# Antibody substitutions against S-adenosylmethionine tRNA ribosyltransferase

The target was S-adenosylmethionine tRNA ribosyltransferase from Bacteroidota.

Target sequence: MQHYEEIATTILSTATHRGAEKSTCPSEIARMLFPDNWRNHMQDVREVATDLHKKGSVVITQKGVPVDVEHMKGPVRIKISKIN

Starting antibody Fv, with heavy (H:) and light (L:) chains each numbered sequentially: VH: EVQLLESGGGLVQPGGSLRLSCAASGFTIDIVLMSWVRQAPGKGLEWVSSIFTIVGTTYYADSVKGRFTISRDNSKNTLYLQMNSLRAEDTAVYYCARLLEPPPPALGGMPVWGQGTTVTVSS VL: QAVLTQPASLSASPGASASLTCTLRSGISVGSSFIYWYQQKPGSPPQYLLRYYSDSSKQQGSGVPSRFSGSKDASANAGILLISGLQSEDEADYYCMIPLRYETVFGGGTKLTVL

Here is the predicted structure of the unmutated complex.
Amino acid sequence: MQHYEEIATTILSTATHRGAEKSTCPSEIARMLFPDNWRNHMQDVREVATDLHKKGSVVITQKGVPVDVEHMKGPVRIKISKIN
Amino acid sequence: EVQLLESGGGLVQPGGSLRLSCAASGFTIDIVLMSWVRQAPGKGLEWVSSIFTIVGTTYYADSVKGRFTISRDNSKNTLYLQMNSLRAEDTAVYYCARLLEPPPPALGGMPVWGQGTTVTVSS
Amino acid sequence: QAVLTQPASLSASPGASASLTCTLRSGISVGSSFIYWYQQKPGSPPQYLLRYYSDSSKQQGSGVPSRFSGSKDASANAGILLISGLQSEDEADYYCMIPLRYETVFGGGTKLTVL
């Protein structure tokens, strides 16, 4: 995954700033880092978010419900995990 | 305001061990990538190790892999570097740093460096 | 082959411009790289100057004068730090850095002398 460190840091910083009750999304993260061609980076952002989810730092949801990250399709939200 | 302060350097014989500490103030380390970077006398900067502090994922330069361990204590806002099996080529000033600047809309972390702590490995 | 190559030294006159290059190894595209720049004066730790990805994705360090700017030369596969209106206090070592596949890589540094 190219840009893993920039993407991961941006996800974690944004989600933490939003707090545990609010969320961000892959398109928002991609626009922050790659405004000229953000759509081309959406899959990289989703992959990094999935990795952070597996490591317990974020929760990925669709319509407010945690998603099966192995079969994730369509728009998702990303929230900081409440795990200390 | 925002500061990183390293400690724990000193003179050690080859094969010895040291533990470096980095106390952060003015920001919390708990959601960032934190790094150790070293500089041998008269030489350039060399990345040593990084950790994503909330998840604990670690990365190491090949030159230190298996000998050095990066860690943190988020409750003490402190980063550590355990250095084992030290060699003469590990002689350097060791900096604690936040190297990346994510683009958060709020008070994001500026890249910041500590003042460094000197490690000398000599017989 | 080094991942990042910087010339060891560069000299320029006060008031002139200096263009410091950071050339990426073949196989790593400058167009897809976040390039960070740091300044280091003797006896001091490095200090952040700026990050450059594109004109719409860049960031100046706090308190860093606007005469410091980043760019890229795609044909040379290089990041560029431009320092215009050179002043004597700009005499320092300059390092480029890229984050790369769960690691971080620094260039060898350029010593800038302001004559």
């Amino acid at each position: 995954m190219q840009h893993y460190e920039e993407i991961a840091t941006t996800i974690l910083s944004t989600a933490t700033h939003r707090g545990a009750e609010k969320s961000t999304c892959p398109s928002e993260i991609a626009r922050m880092l790659f405004p000229d061609n953000w759509r081309n980076h959406m899959q990289d952002v989703r992959e990094v978010a999935t990795d952070l989810h597996k490591k317990g730092s974020v929760v990925i949801t669709q319509k407010g419900v945690p998603v099966d990250v192995e079969h994730m399709k369509g728009p998702v939200r990303i929230k900081i995990s409440k795990i200390n | 305001e925002v500061q990183l302060l390293e400690s724990g350097g000193g003179l050690v014989q080859p094969g010895g061990s040291l533990r470096l500490s980095c106390a952060a103030s003015g920001f919390t380390i708990d959601i960032v990538l934190m790094s150790w970077v070293r500089q041998a006398p008269g030489k350039g900067l060399e990345w040593v190790s990084s950790i994503f502090t909330i998840v604990g994922t670690t990365y190491y330069a090949d030159s230190v892999k298996g000998r050095f361990t990066i860690s943190r204590d988020n409750s003490k806002n402190t980063l550590y570097l355990q250095m084992n099996s030290l060699r003469a080529e590990d002689t350097a000033v060791y900096y604690c740093a936040r190297l990346l600047e994510p683009p958060p809309p709020a008070l994001g972390g500026m890249p910041v460096w500590g003042q460094g702590t000197t490690v000398t490995v000599s017989s | 082959q080094a991942v990042l190559t910087q010339p060891a030294s560069l000299s320029a006159s006060p008031g002139a411009s200096a263009s410091l290059t950071c050339t990426l190894r073949s196989g790593i595209s400058v167009g897809s790289s976040f390039i960070y720049w740091y300044q280091q004066k003797p006896g001091s730790p490095p200090q952040y100057l700026l990050r450059y990805y594109s004109d719409s994705s860049k960031q100046q360090g706090s308190g860093v004068p606007s005469r410091f700017s980043g760019s890229k030369d795609a044909s040379a596969n290089a990041g560029i730090l431009l320092i215009s209106g050179l002043q004597s206090e700009d005499e320092a070592d300059y390092y480029c850095m890229i984050p790369l596949r769960y690691e971080t890589v620094f260039g060898g540094g350029t010593k800038l002398t302001v004559l």

All structures and binding effects described here came from a structure prediction model, and none was measured in a laboratory.

## The loops around the target's first helix

The first step made the substitution H:T53V in CDR-H2, and predicted binding improved. Neither threonine nor valine kept a steady contact with the target, so the effect was probably indirect. Target E5 changed partners, gaining a hydrogen bond from H:Y59 and a salt bridge with L:R101 while losing its packing against H:L33. This variant became the working design, the basis for further substitutions and comparisons.

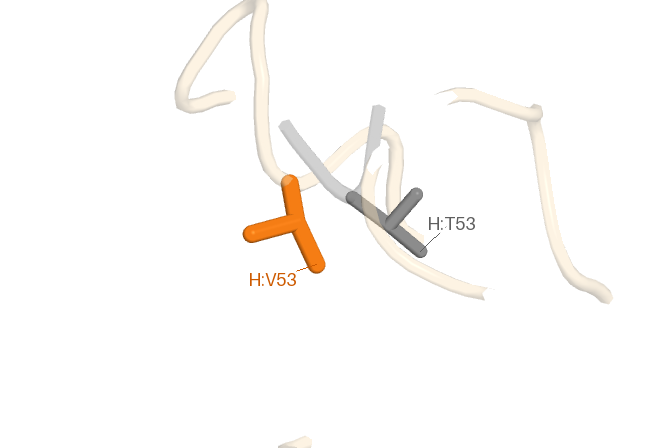
H:T53V, with the old side chain in gray and the new one in orange; target residues, blue in the close-ups, were too distant to draw here. Dashes in these pictures mark polar contacts in a single prediction; the text counts only contacts that most of the models share.

H:P102N, in CDR-H3, left predicted binding essentially unchanged. Proline had rested against target T9 and S13, whereas asparagine reached only T9. The bonds from H:Y59 and L:R101 to target E5 also disappeared, which cast doubt on them as the whole explanation for the previous gain. The working design kept its proline.

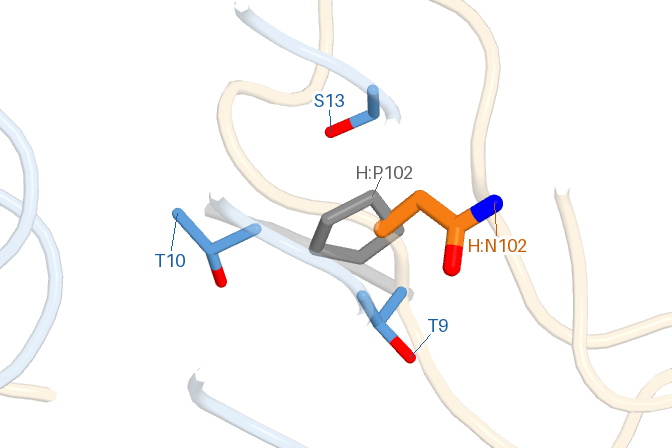
H:P102N beside target T9, T10 and S13.

With L:P99V in CDR-L3, predicted binding improved. Proline had packed against target E6, and valine lay against the neighboring E5 instead. Glutamate has a short hydrocarbon stretch beneath its charged tip, and a small branched side chain may have fitted that surface well. Freeing the backbone from the proline ring could also have helped. The valine was carried forward.

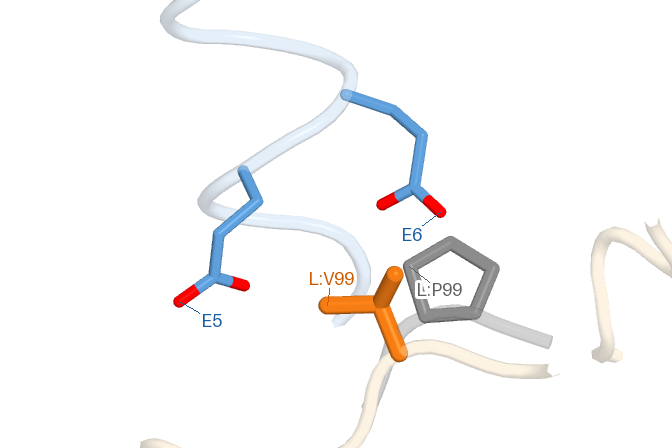
L:P99V with target E5 and E6.

## Across the heavy-chain surface

The next step paired H:T57M in CDR-H2 with H:L100G in CDR-H3, and predicted binding was sharply reduced. Methionine packed against target K55, which threonine had only grazed, but glycine gave up the leucine's contact with target E5. The whole antibody shifted: H:I54 moved from target S57 to I80, H:V55 from target K55 to S57, and H:P103 from target T10 to H17. Replacing leucine with flexible glycine may have removed a support, although neither substitution was tested alone. Both were discarded.

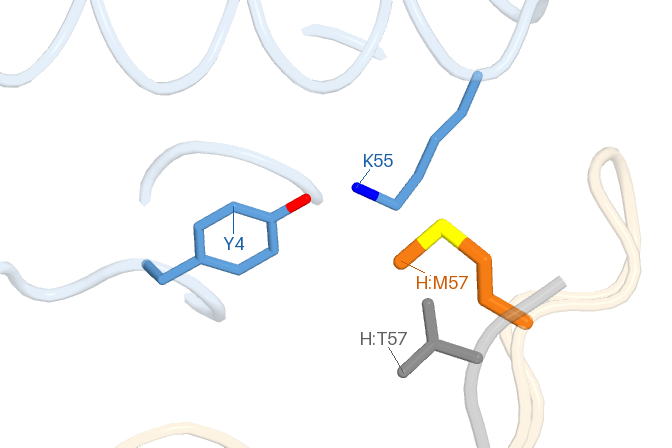
H:T57M near target Y4 and K55.

Predicted binding stayed about the same after H:P104S. This CDR-H3 proline had only brushed target M32, and serine made no lasting contact, so there seemed to be little at stake. The substitution was not kept.

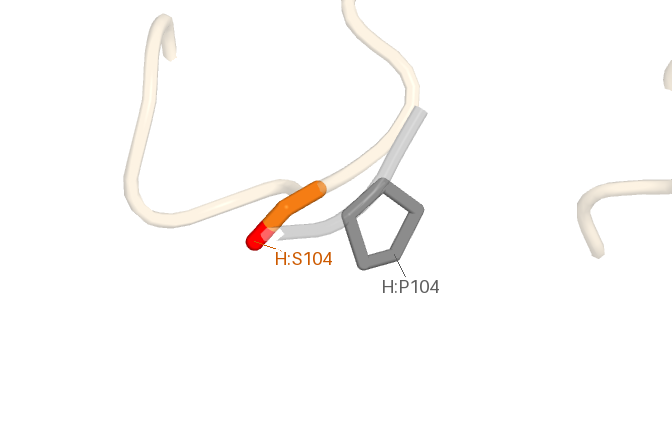
H:P104S, with no target residue near enough to be shown.

One position along, H:P105I also made no appreciable difference to predicted binding. Proline had lacked a steady partner, while isoleucine reached target H17, as did the adjacent H:A106. Meanwhile H:V55 traded target K55 for L52. The added packing brought no evident net benefit, and the working design stayed as it was.

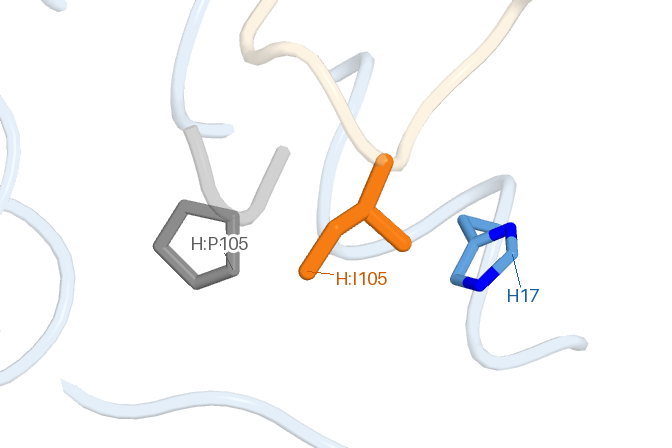
H:P105I and target H17, with the old binder laid onto the new pose.

Combining H:D30T in CDR-H1 with H:Y59N in CDR-H2 left predicted binding much as before. Neither residue at H:30 engaged the target, and asparagine lost what was by then only a faint contact between H:Y59 and target E5. Elsewhere, L:S32 gained a backbone hydrogen bond to target Q2, and H:V55 came away from target K55. The two substituted positions appeared tolerant, at least in this pairing, but neither change was adopted.

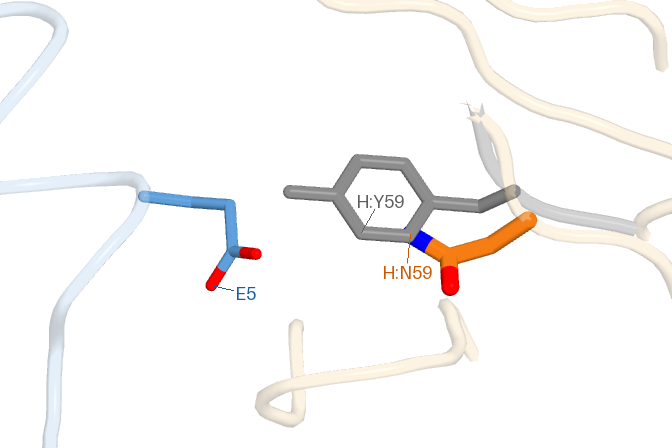
H:Y59N alongside target E5.

H:F52M, in CDR-H2, was roughly neutral for predicted binding. The phenylalanine ring had covered target A8 and L12, and methionine settled against target T9 instead. A flexible hydrophobic side chain apparently found a comparable resting place on the same helix. Phenylalanine remained in the working design.

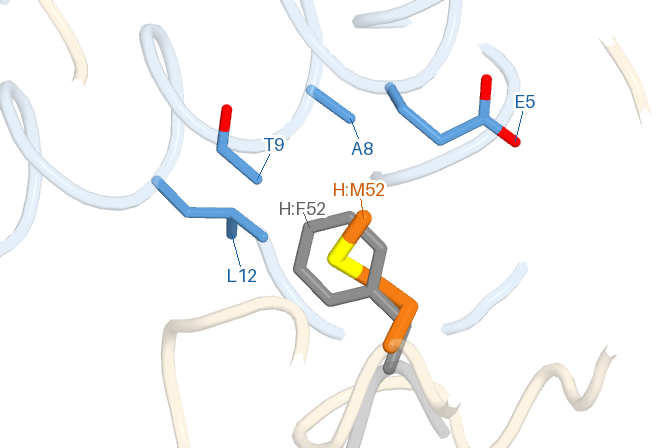
H:F52M among target E5, A8, T9 and L12.

## CDR-L1 and CDR-L2

The step to L:Y36V greatly reduced predicted binding. This CDR-L1 tyrosine had formed a hydrogen bond with target E6, whereas valine made no stable contact. Tyrosine holds a hydroxyl at the end of a long, rigid side chain, well suited to meeting a carboxylate. Valine has neither that reach nor a donor, which probably explained the loss, and it was rejected.

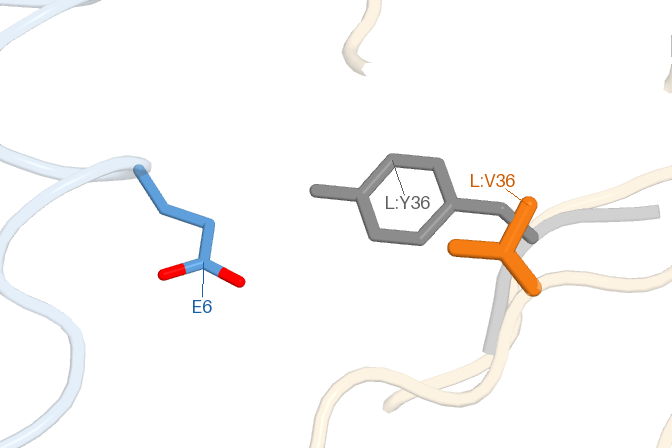
L:Y36V and target E6.

Nearby, L:F34V also reduced predicted binding severely. The phenylalanine had lain against target H3, E6, L33 and F34, bridging two stretches far apart in the target's sequence. With valine, the model could not place the antibody reliably, so no new contacts could be read. A broad ring was likely needed to span this partly hydrophobic patch, and it was retained.

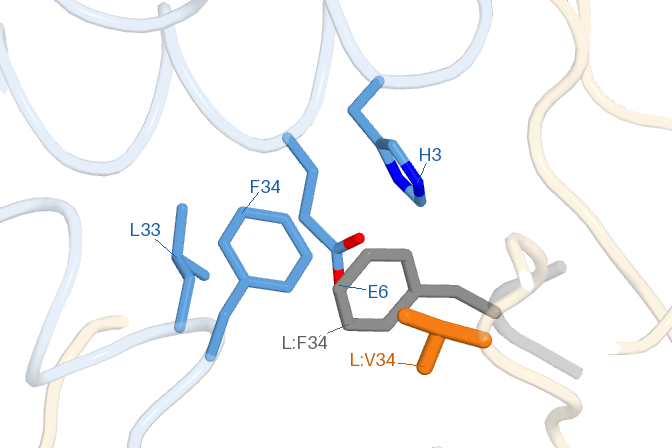
L:F34V with target H3, E6, L33 and F34.

Predicted binding fell steeply with L:S57V in CDR-L2. Serine had hydrogen-bonded to the backbone of target L33 while resting against target P35. Valine preserved the P35 contact but lost the bond. This suggested that the hydroxyl mattered, since a nonpolar side chain cannot satisfy a polar backbone group. Serine stayed.

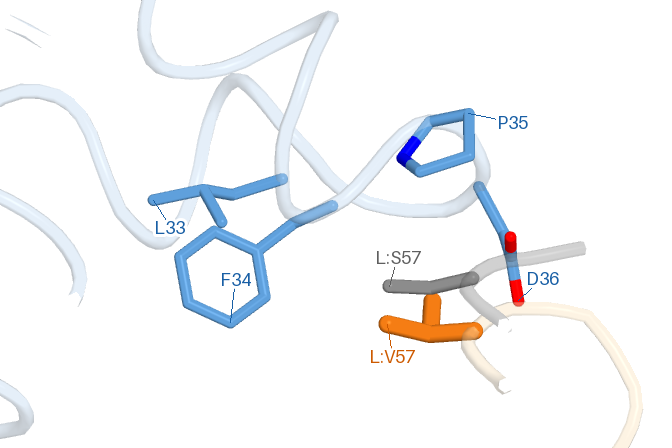
L:S57V next to target L33, F34, P35 and D36.

## Both chains, from the target helix to the D36 loop

H:E101P in CDR-H3 and L:S56N in CDR-L2 were introduced together, and predicted binding improved. The glutamate had made no steady contact, and proline only skimmed target T9. Asparagine maintained the serine's hydrogen bond to target D36. These small contact changes did not explain the gain. Proline may have stiffened its loop or removed an unhelpful charge near an acidic helix, but the credit could not be assigned to either substitution. Both entered the working design.

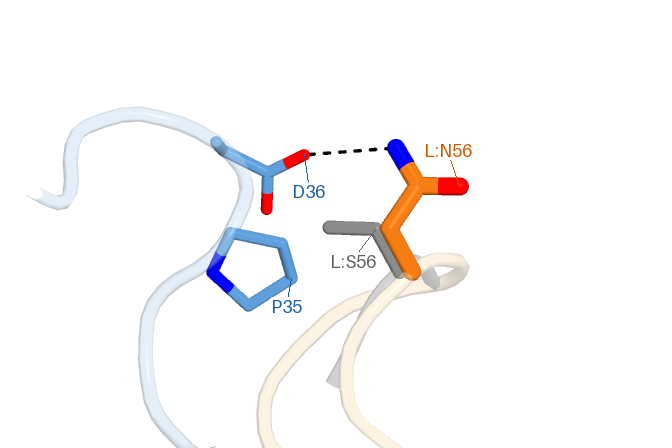
L:S56N beside target P35 and D36.

Pairing H:L33D in CDR-H1 with H:F52Y in CDR-H2 reduced predicted binding drastically. Beforehand, the leucine had lightly touched target E5, and the phenylalanine had packed against target A8 and L12. Afterward, no dependable binding arrangement emerged. Aspartate may have been repelled by target E5, or the tyrosine hydroxyl may have sat poorly against a nonpolar surface. The pair was dropped without the two effects being separated.

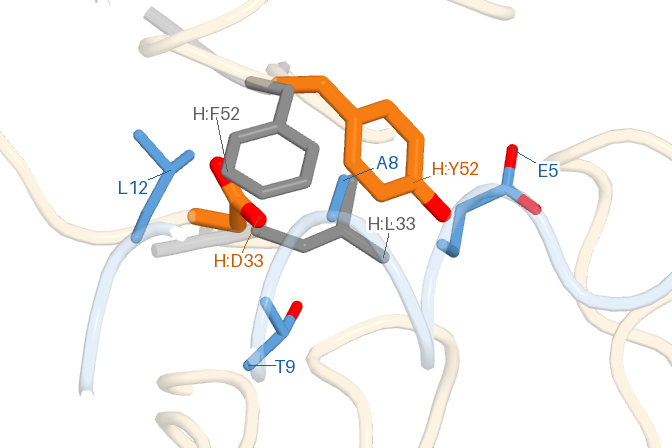
H:F52Y and H:L33D with target E5, A8, T9 and L12, the variant laid onto the earlier design's pose.

Predicted binding was reduced when H:P103A in CDR-H3 accompanied L:S57T in CDR-L2. Proline had contacted target T10, S13 and M32, of which alanine retained only T10. Threonine, unlike the earlier valine, kept the hydrogen bond to the backbone of target L33, though its packing moved from target P35 to L33. Elsewhere, H:P104 met target M32, H:L107 met target H17, and H:Y59 lost a hydrogen bond to target E5. Either the smaller alanine or the bulkier threonine could have been responsible, and neither was carried forward.

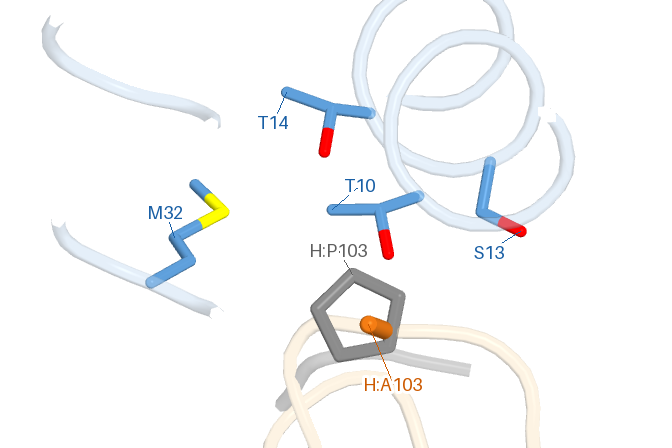
H:P103A among target T10, S13, T14 and M32.

## Across the light-chain surface

L:Y36W reduced predicted binding, though less severely than valine had at this position. The tyrosine's hydrogen bond to target E6 gave way to a glancing contact. CDR-H3 also adjusted: H:L100 gained packing against target E6, H:P102 against target S13, and H:P103 switched from target M32 to L33. Aromatic bulk may have offered partial compensation, but both replacements pointed to the value of the tyrosine hydroxyl. The working design kept L:Y36.

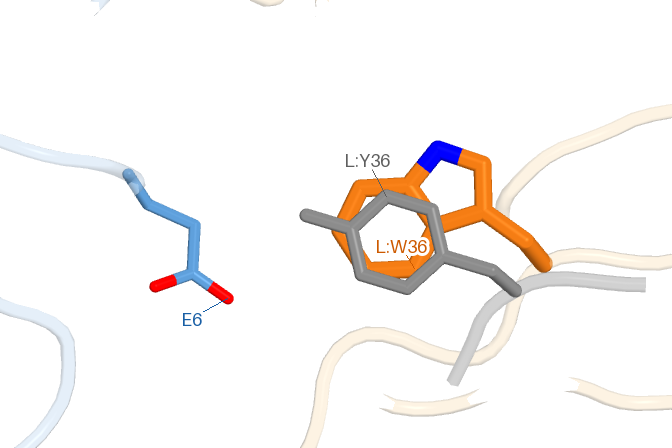
L:Y36W near target E6.

With L:S54K in CDR-L2, predicted binding was again reduced. Serine had hydrogen-bonded to target D36, while lysine scarcely touched it. Opposite charges can attract, but lysine was probably too long to position its charged tip where the short serine had placed its hydroxyl. The substitution was set aside.

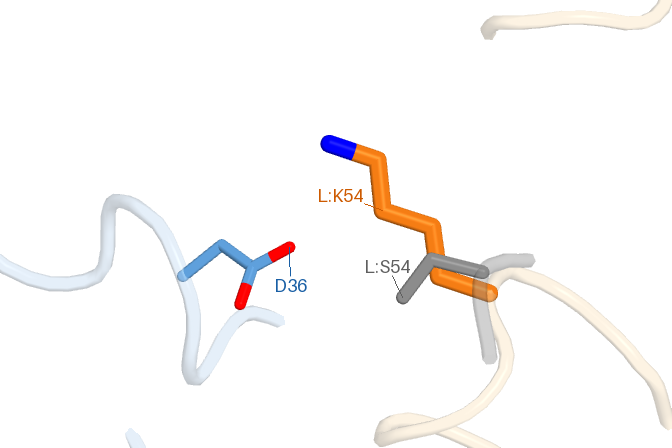
L:S54K and target D36.

In the same loop, L:N56H left predicted binding effectively unchanged. Histidine preserved the hydrogen bond to target D36 and added packing against target P35 and D36. Serine, asparagine and histidine had all made that bond, suggesting that this position accepted polar side chains of several sizes. Asparagine was retained.

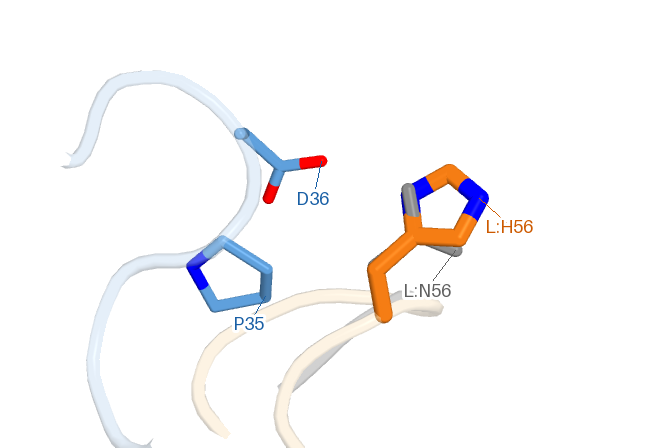
L:N56H with target P35 and D36.

Making L:S32A in CDR-L1 together with L:Y53V in CDR-L2 reduced predicted binding. Alanine kept the backbone hydrogen bond to target H3 but lost the serine's bond to target Q2. Valine did not reproduce the tyrosine's packing against target F34, and H:V55 also lost contact with target Y4. The missing hydroxyl, the missing ring or both could have accounted for the decline. Neither substitution was kept.

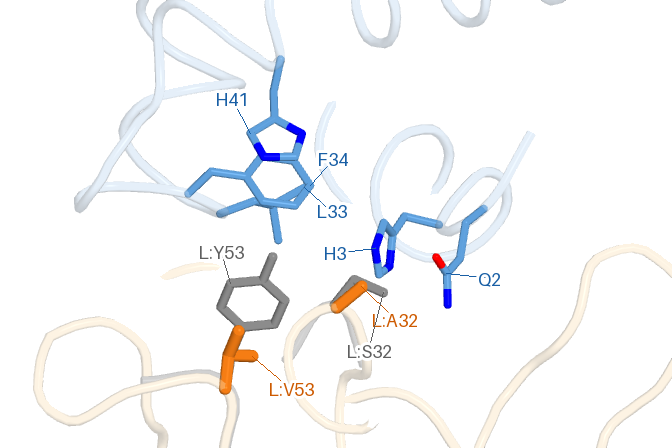
L:S32A and L:Y53V with target Q2, H3, L33, F34 and H41.

## The interface as a whole

The best design overall carried H:T53V, H:E101P, L:S56N and L:P99V. Its predicted binding was greatly improved over the start, and its interface was modelled with confidence.

Final sequence: VH: EVQLLESGGGLVQPGGSLRLSCAASGFTIDIVLMSWVRQAPGKGLEWVSSIFVIVGTTYYADSVKGRFTISRDNSKNTLYLQMNSLRAEDTAVYYCARLLPPPPPALGGMPVWGQGTTVTVSS VL: QAVLTQPASLSASPGASASLTCTLRSGISVGSSFIYWYQQKPGSPPQYLLRYYSDNSKQQGSGVPSRFSGSKDASANAGILLISGLQSEDEADYYCMIVLRYETVFGGGTKLTVL

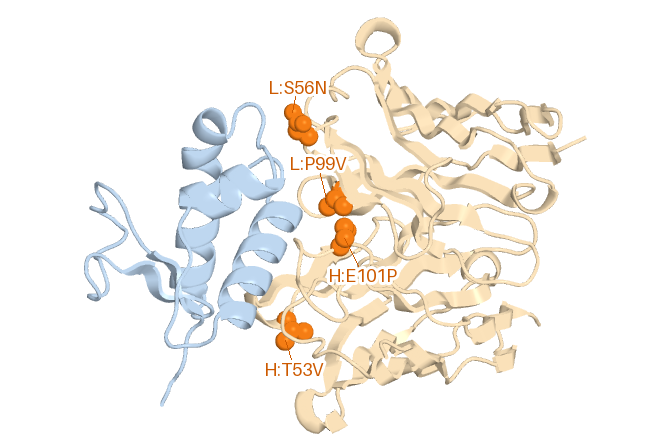
The whole final complex, with the target in pale blue, the antibody in pale orange and the side chains that differ from the start as orange spheres.

The predictions showed their clearest preferences in the light chain. They favored a broad aromatic ring at L:F34 across target H3, E6, L33 and F34, and a tyrosine at L:Y36 to bond with target E6. Small hydroxyl side chains suited L:S57, facing the backbone of target L33, and L:S54, facing target D36. L:N56 offered more freedom among polar residues, and valine was preferred to proline at L:99. L:S32 and L:Y53 were supported only as a pair.

In the heavy chain, the favored designs laid mostly nonpolar side chains along the target's first helix: phenylalanine or methionine at H:52, leucine at H:100 and proline at H:103, the latter two judged only from paired substitutions. Valine was preferred at H:53 despite having no steady contact, while H:102, H:104 and H:105 tolerated change.

The predictions argued against replacing the light chain's contacting rings and hydroxyls with small nonpolar groups, or putting a long lysine at L:54 merely to match a charge. With less certainty, they also disfavored glycine at H:100, an acid facing target E5, and a polar ring tip against target A8 and L12.